# Mutating a minibinder against the adhesin biosynthesis transcription regulatory protein

The starting design is a 91-residue minibinder that lays its first two helices against a largely helical surface of its target, the adhesin biosynthesis transcription regulatory protein.

Starting design: SQEEVNKLTMEGVKLLIIIMEKPADNNPENVAIVEQLAKYAVALIASLQREGSPEMAGEIRELAAQFEVALKKIKNKKLRKRALRRWKKAQ

Target: MKKLRGIPLPEEKQGLVRYTCLCYRDLPKYTQEKIQRLCCEAGGAYSAALWEVMCTRETVTAIALRHHVGESTLYRARKEFYVRWFRKR

On binder helix 1, L8, L15, L16 and I19 meet target F86, P28, L16 and C23, respectively. Salt bridges flank them, from binder E4 to target K88 and from binder K22 to target D26. On helix 2, binder I33 and L37 share target Y19, while binder Y40, A43 and L44 cover the target stretch from E11 to L16.

All structures and binding effects here are computed, and only experiments could confirm them. Each variant is made from and compared with the reference, the best design up to that point.

## A43L

A43L is predicted to be neutral. Alanine on binder helix 2 rests against target E12, and leucine does the same without reaching another partner. The extra hydrophobic bulk appears to add little, and the starting design remains the reference.

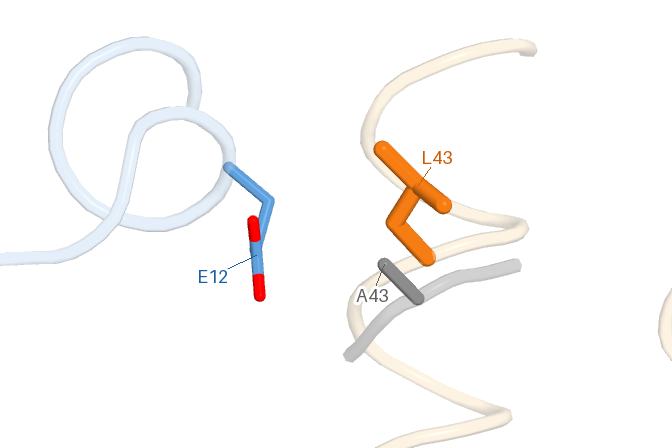
A43L beside target E12, with the old side chain in gray, the new one in orange and the target in blue. The close-ups each come from a single predicted structure, whose polar contacts are dashed; the description keeps to bonds found in a majority of the models.

## P23R

P23R gives a large predicted gain. The proline on binder helix 1 has no consistent target contact, whereas arginine lies against target C23 and forms a salt bridge with target D26. Binder K22 and I33 lose their packing against target D26 and Y19, respectively. The new charge pair plausibly outweighs those losses, although removing proline may also affect the backbone. This variant becomes the reference.

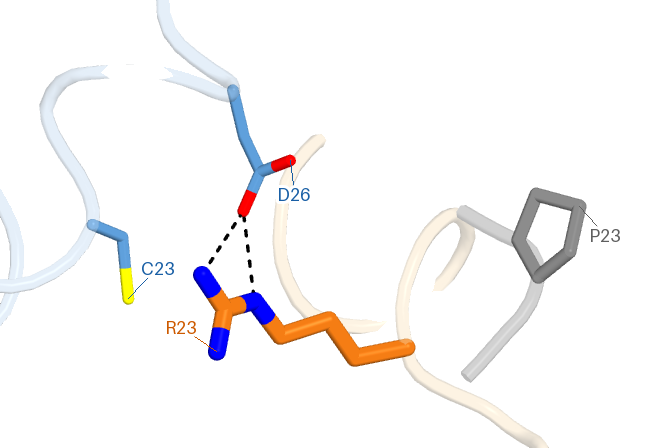
P23R with target C23 and D26, the old binder superimposed on the new pose.

## L44W

L44W is predicted to be strongly deleterious. Leucine on binder helix 2 fits against target E12, K13 and L16. Tryptophan keeps these partners and reaches target F86, while distant contacts shift, including a new salt bridge from binder E29 to target R57. The added contacts do not explain the loss, though the bulky ring may disturb how the helices sit.

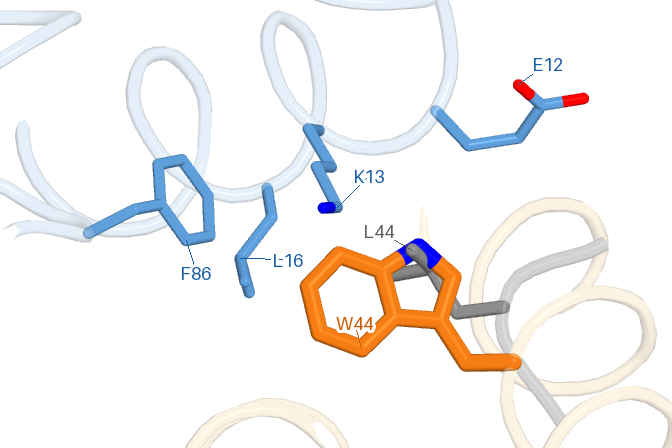
L44W among target E12, K13, L16 and F86.

## Q36E

The predicted effect of Q36E is neutral. Both side chains lean on target Y19 from binder helix 2. Glutamate adds a hydrogen bond to the backbone of target M1, while binder L8 loses touch with target R87. With no net benefit, the mutation is not carried forward.

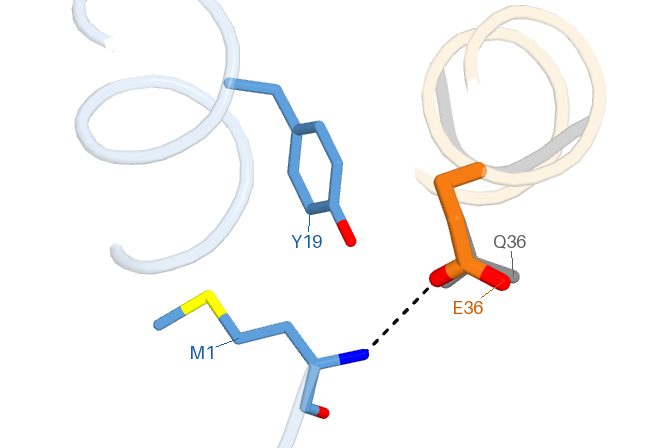
Q36E with target M1 and Y19.

## Y40K

Y40K brings a large predicted loss. Tyrosine on binder helix 2 covers target E11, E12, G15 and Y19 and hydrogen-bonds to the target M1 backbone. Lysine retains G15 and Y19 and forms a salt bridge with E11, but gives up M1 and E12. Binder A43 also leaves target E12. A charge pair seems a poor substitute for the broad aromatic ring.

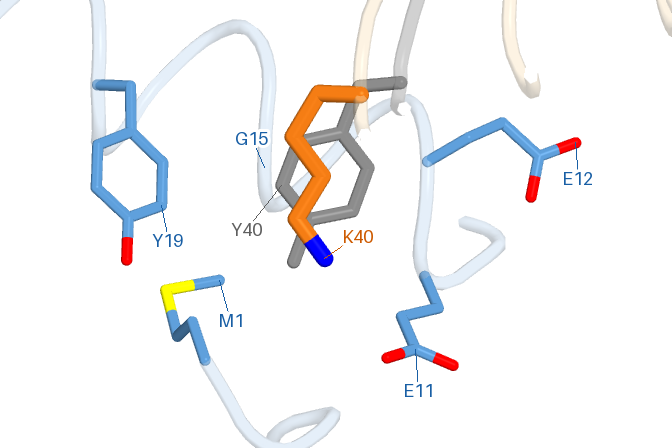
Y40K with target M1, E11, E12, G15 and Y19.

## R23K

R23K is predicted to be neutral. Lysine preserves the salt bridge to target D26 but lacks arginine's contact with target C23. This suggests that the positive charge matters more than the additional packing. The reference keeps arginine.

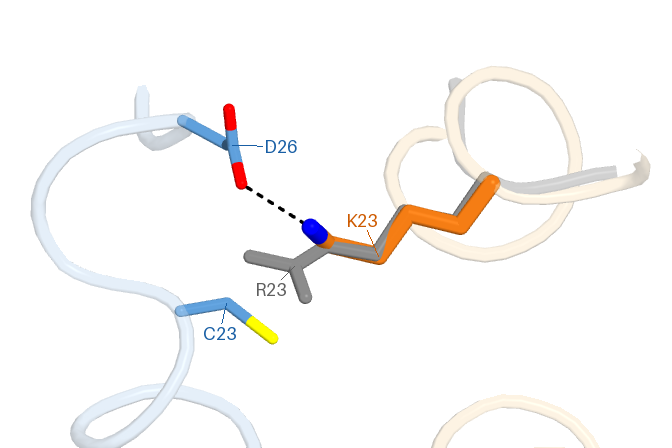
R23K beside target C23 and D26.

## G12I

A large predicted loss follows from G12I. Glycine on binder helix 1 only grazes target L16, and with isoleucine the binder cannot be placed reliably, so there are no new contacts to interpret. The absence of a side chain may be what lets the two helical surfaces approach.

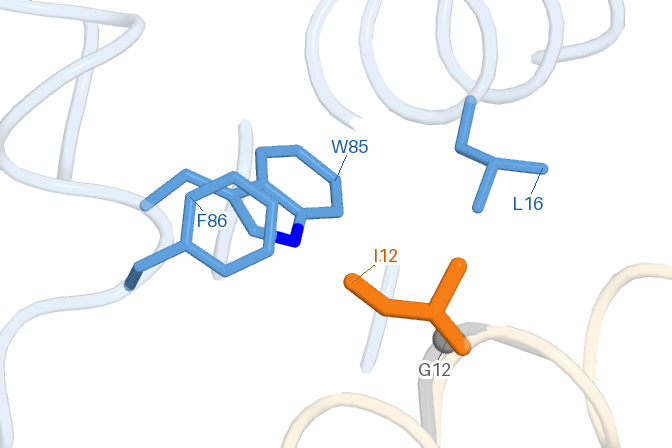
G12I near target L16, W85 and F86.

## T9I

T9I makes no appreciable predicted difference. Threonine on binder helix 1 lies at the fringe of target K13, L16 and F86, and isoleucine settles against K13. Binder E4 trades packing for a salt bridge with target K88, and binder L8 loses target R87. These exchanges appear to be minor or to cancel.

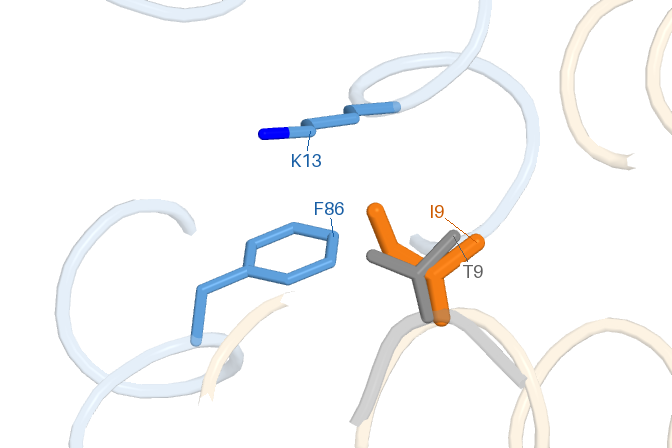
T9I with target K13 and F86.

## L37K

L37K is predicted to be highly deleterious. Leucine on binder helix 2 presses against target Y19, while the lysine variant yields no trustworthy bound arrangement. A likely reason is the cost of putting a charged group where a nonpolar side chain covers an aromatic ring.

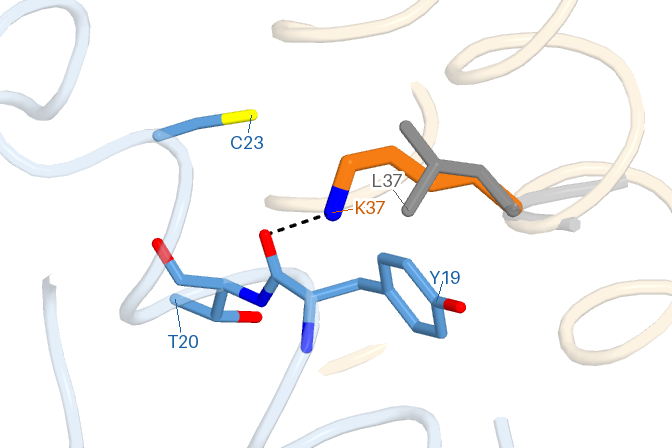
L37K near target Y19, T20 and C23.

## R23V

R23V produces a large predicted loss. Valine still touches target D26 but cannot form the salt bridge, and it misses target C23. New contacts from binder I19 to target T20 and binder I33 to target Y19 do not compensate. Since arginine and lysine both fare much better than proline or valine, a long, positive side chain appears to be the important feature.

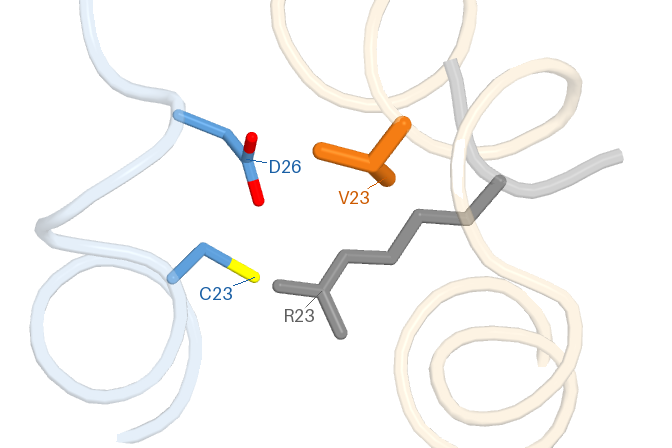
R23V beside target C23 and D26.

## E4K

E4K is predicted to be neutral. Glutamate near the start of binder helix 1 touches target K88, whereas lysine finds no lasting partner. Contacts from binder L8 to target R87 and binder R23 to target C23 also lapse. Tolerance of a charge reversal suggests that this edge contributes little.

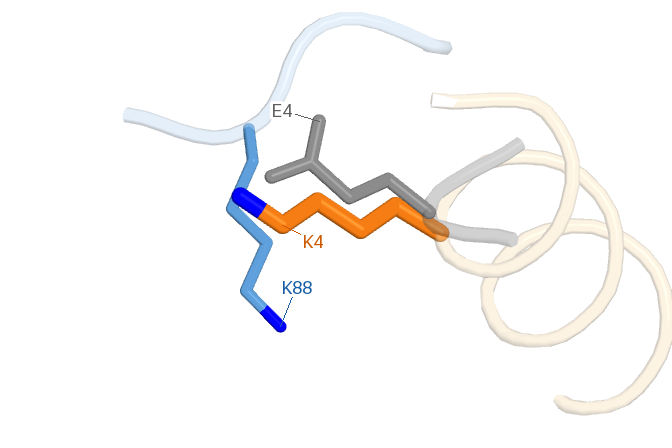
E4K beside target K88.

## L44Q

For L44Q, the prediction is a large loss. Glutamine stays against target E12 and L16 and hydrogen-bonds to target K13 and the E12 backbone, but binder L16 separates from target L16. The polar bonds apparently cannot replace a hydrophobic fit. Together with L44W, this points to a site suited to a medium-sized nonpolar residue.

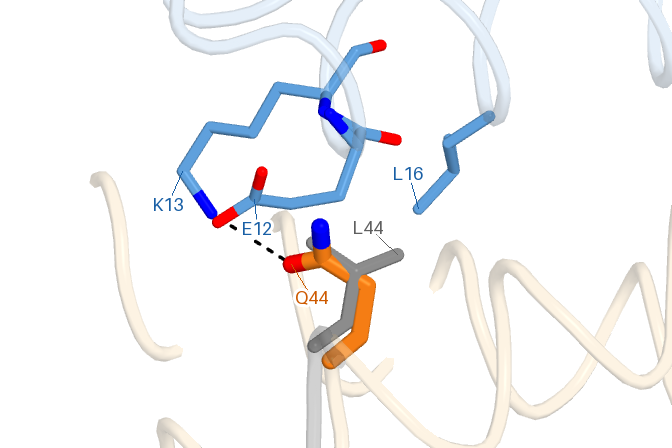
L44Q among target E12, K13 and L16.

## Q36K

Q36K is neutral in the prediction. Lysine lies along target Y19 just as glutamine does. Uncharged, acidic and basic side chains all keep this contact and fare alike, so charge seems unimportant at binder position 36.

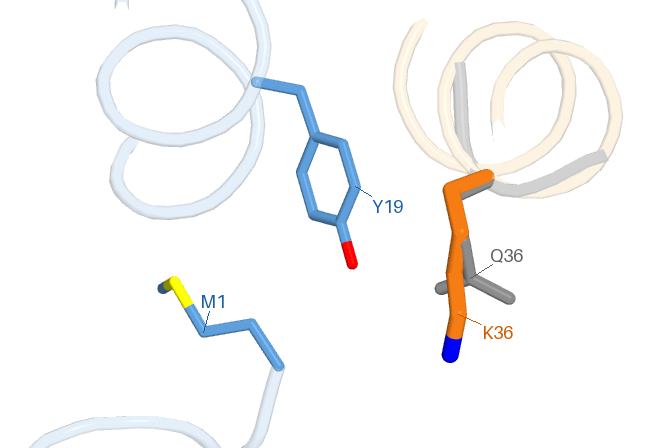
Q36K with target M1 and Y19.

## G12F

G12F is predicted to be strongly deleterious. Glycine sits just within reach of target L16, and phenylalanine leaves the complex without a dependable structure. An aromatic ring thus fails as the branched isoleucine does, consistent with too little room at this point on binder helix 1.

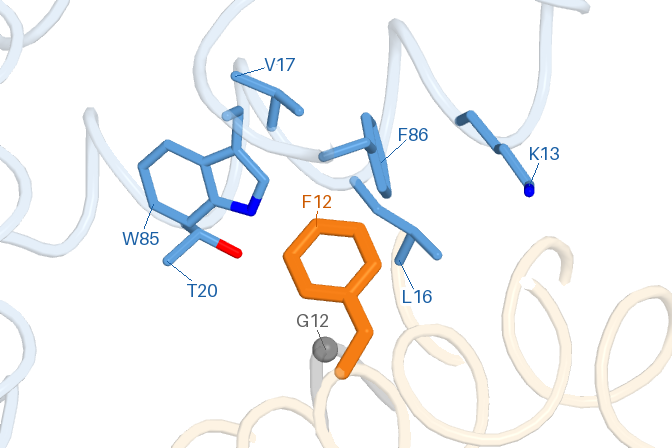
G12F near target K13, L16, V17, T20, W85 and F86.

## L37I

L37I is predicted to be beneficial. Isoleucine maintains leucine's contact with target Y19, and binder K22 comes back against target D26. Unlike lysine, it keeps the site nonpolar, and branching nearer the backbone may improve the fit, though the contacts do not establish the cause. The reference is now P23R/L37I.

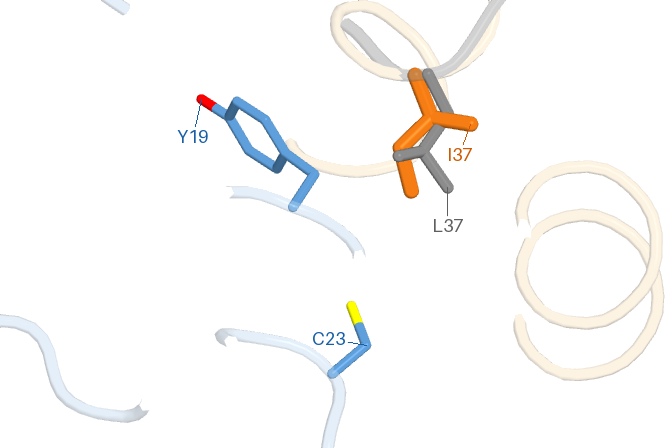
L37I with target Y19 and C23.

## I33E

I33E results in a predicted loss. Isoleucine on binder helix 2 makes only glancing contact with target Y19, C23 and R57. Glutamate forms a salt bridge with R57, but binder I19 loses target L27. A carboxylate may be costly beside this mostly nonpolar patch, or the new pairing may shift the binder. Isoleucine stays.

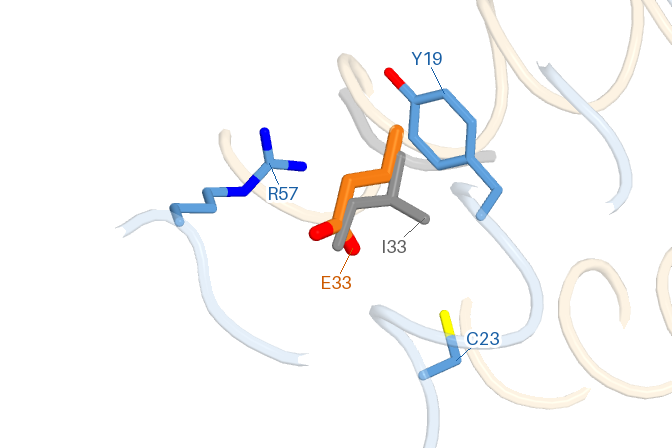
I33E with target Y19, C23 and R57.

## L15D

L15D yields a predicted gain. Leucine on binder helix 1 touches target P28 and T31. Aspartate stays against T31 and adds a hydrogen bond to it, while binder I18 takes over the contact with target P28. The benefit plausibly comes from giving the threonine a polar partner while keeping the proline covered. L15D joins the reference.

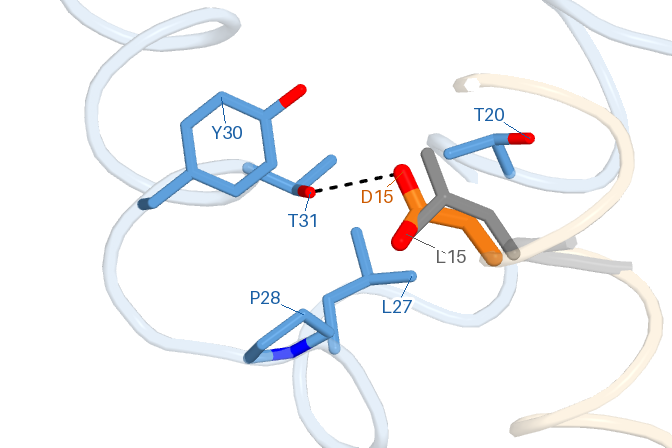
L15D with target T20, L27, P28, Y30 and T31.

## L8Y

L8Y is predicted to be neutral. Leucine and tyrosine both rest against target F86 and R87 from binder helix 1. The ring is accommodated, but its hydroxyl gains no hydrogen bond to the target. The reference retains leucine.

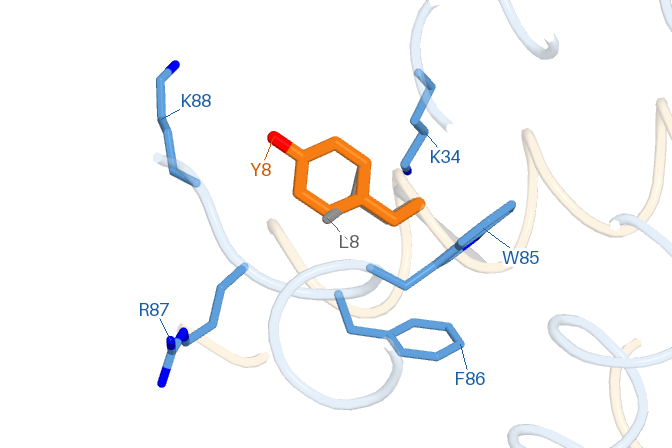
L8Y near target K34, W85, F86, R87 and K88.

## K22Y

K22Y leaves the prediction essentially unchanged. Lysine on binder helix 1 touches target D26 and hydrogen-bonds to its backbone, while tyrosine keeps only the packing. That bond seems dispensable, perhaps because binder R23 already pairs with the aspartate. The mutation is not adopted.

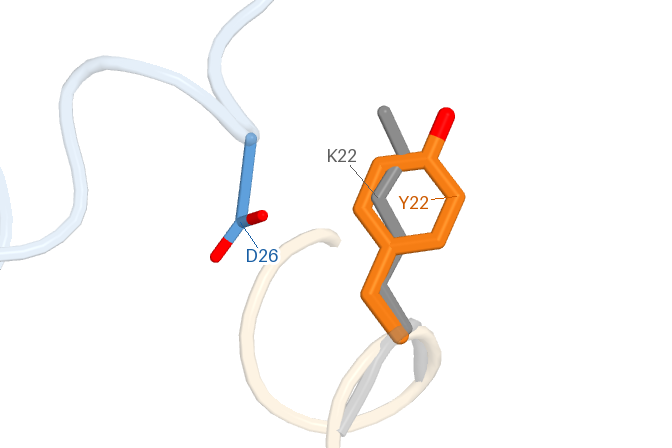
K22Y beside target D26.

## L15D/P23R/L37I

The best design of the series is L15D/P23R/L37I, with a large predicted gain over the start and a confidently modelled interface.

Final design: SQEEVNKLTMEGVKDLIIIMEKRADNNPENVAIVEQIAKYAVALIASLQREGSPEMAGEIRELAAQFEVALKKIKNKKLRKRALRRWKKAQ

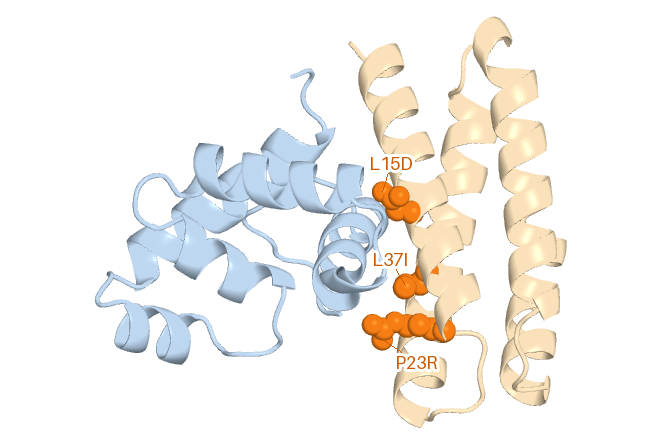
The final complex, with the target in pale blue, the binder in pale orange and the side chains of L15D/P23R/L37I as orange spheres.

On binder helix 1, the predictions favor arginine or lysine at position 23 to pair with target D26, and aspartate over leucine at 15 to hydrogen-bond with target T31. They also favor keeping glycine at 12. Binder L16, I18 and I19 supply nonpolar contacts, although no variant tests them directly.

On binder helix 2, they favor isoleucine at 37 against target Y19, tyrosine at 40 across target E11, E12, G15 and Y19, and leucine at 44 against target E12, K13 and L16. Across both helices, binder positions 4, 8, 9, 22, 36 and 43 tolerate the mutations tried without improving.

The changes to avoid in the binder are added bulk at 12, loss of the positive charge at 23, glutamate at 33, lysine at 37 or 40, and an oversized or polar residue at 44. New salt bridges and hydrogen bonds are not enough by themselves, and the predictions tend to favor them only where the nearby nonpolar surface of the target stays covered.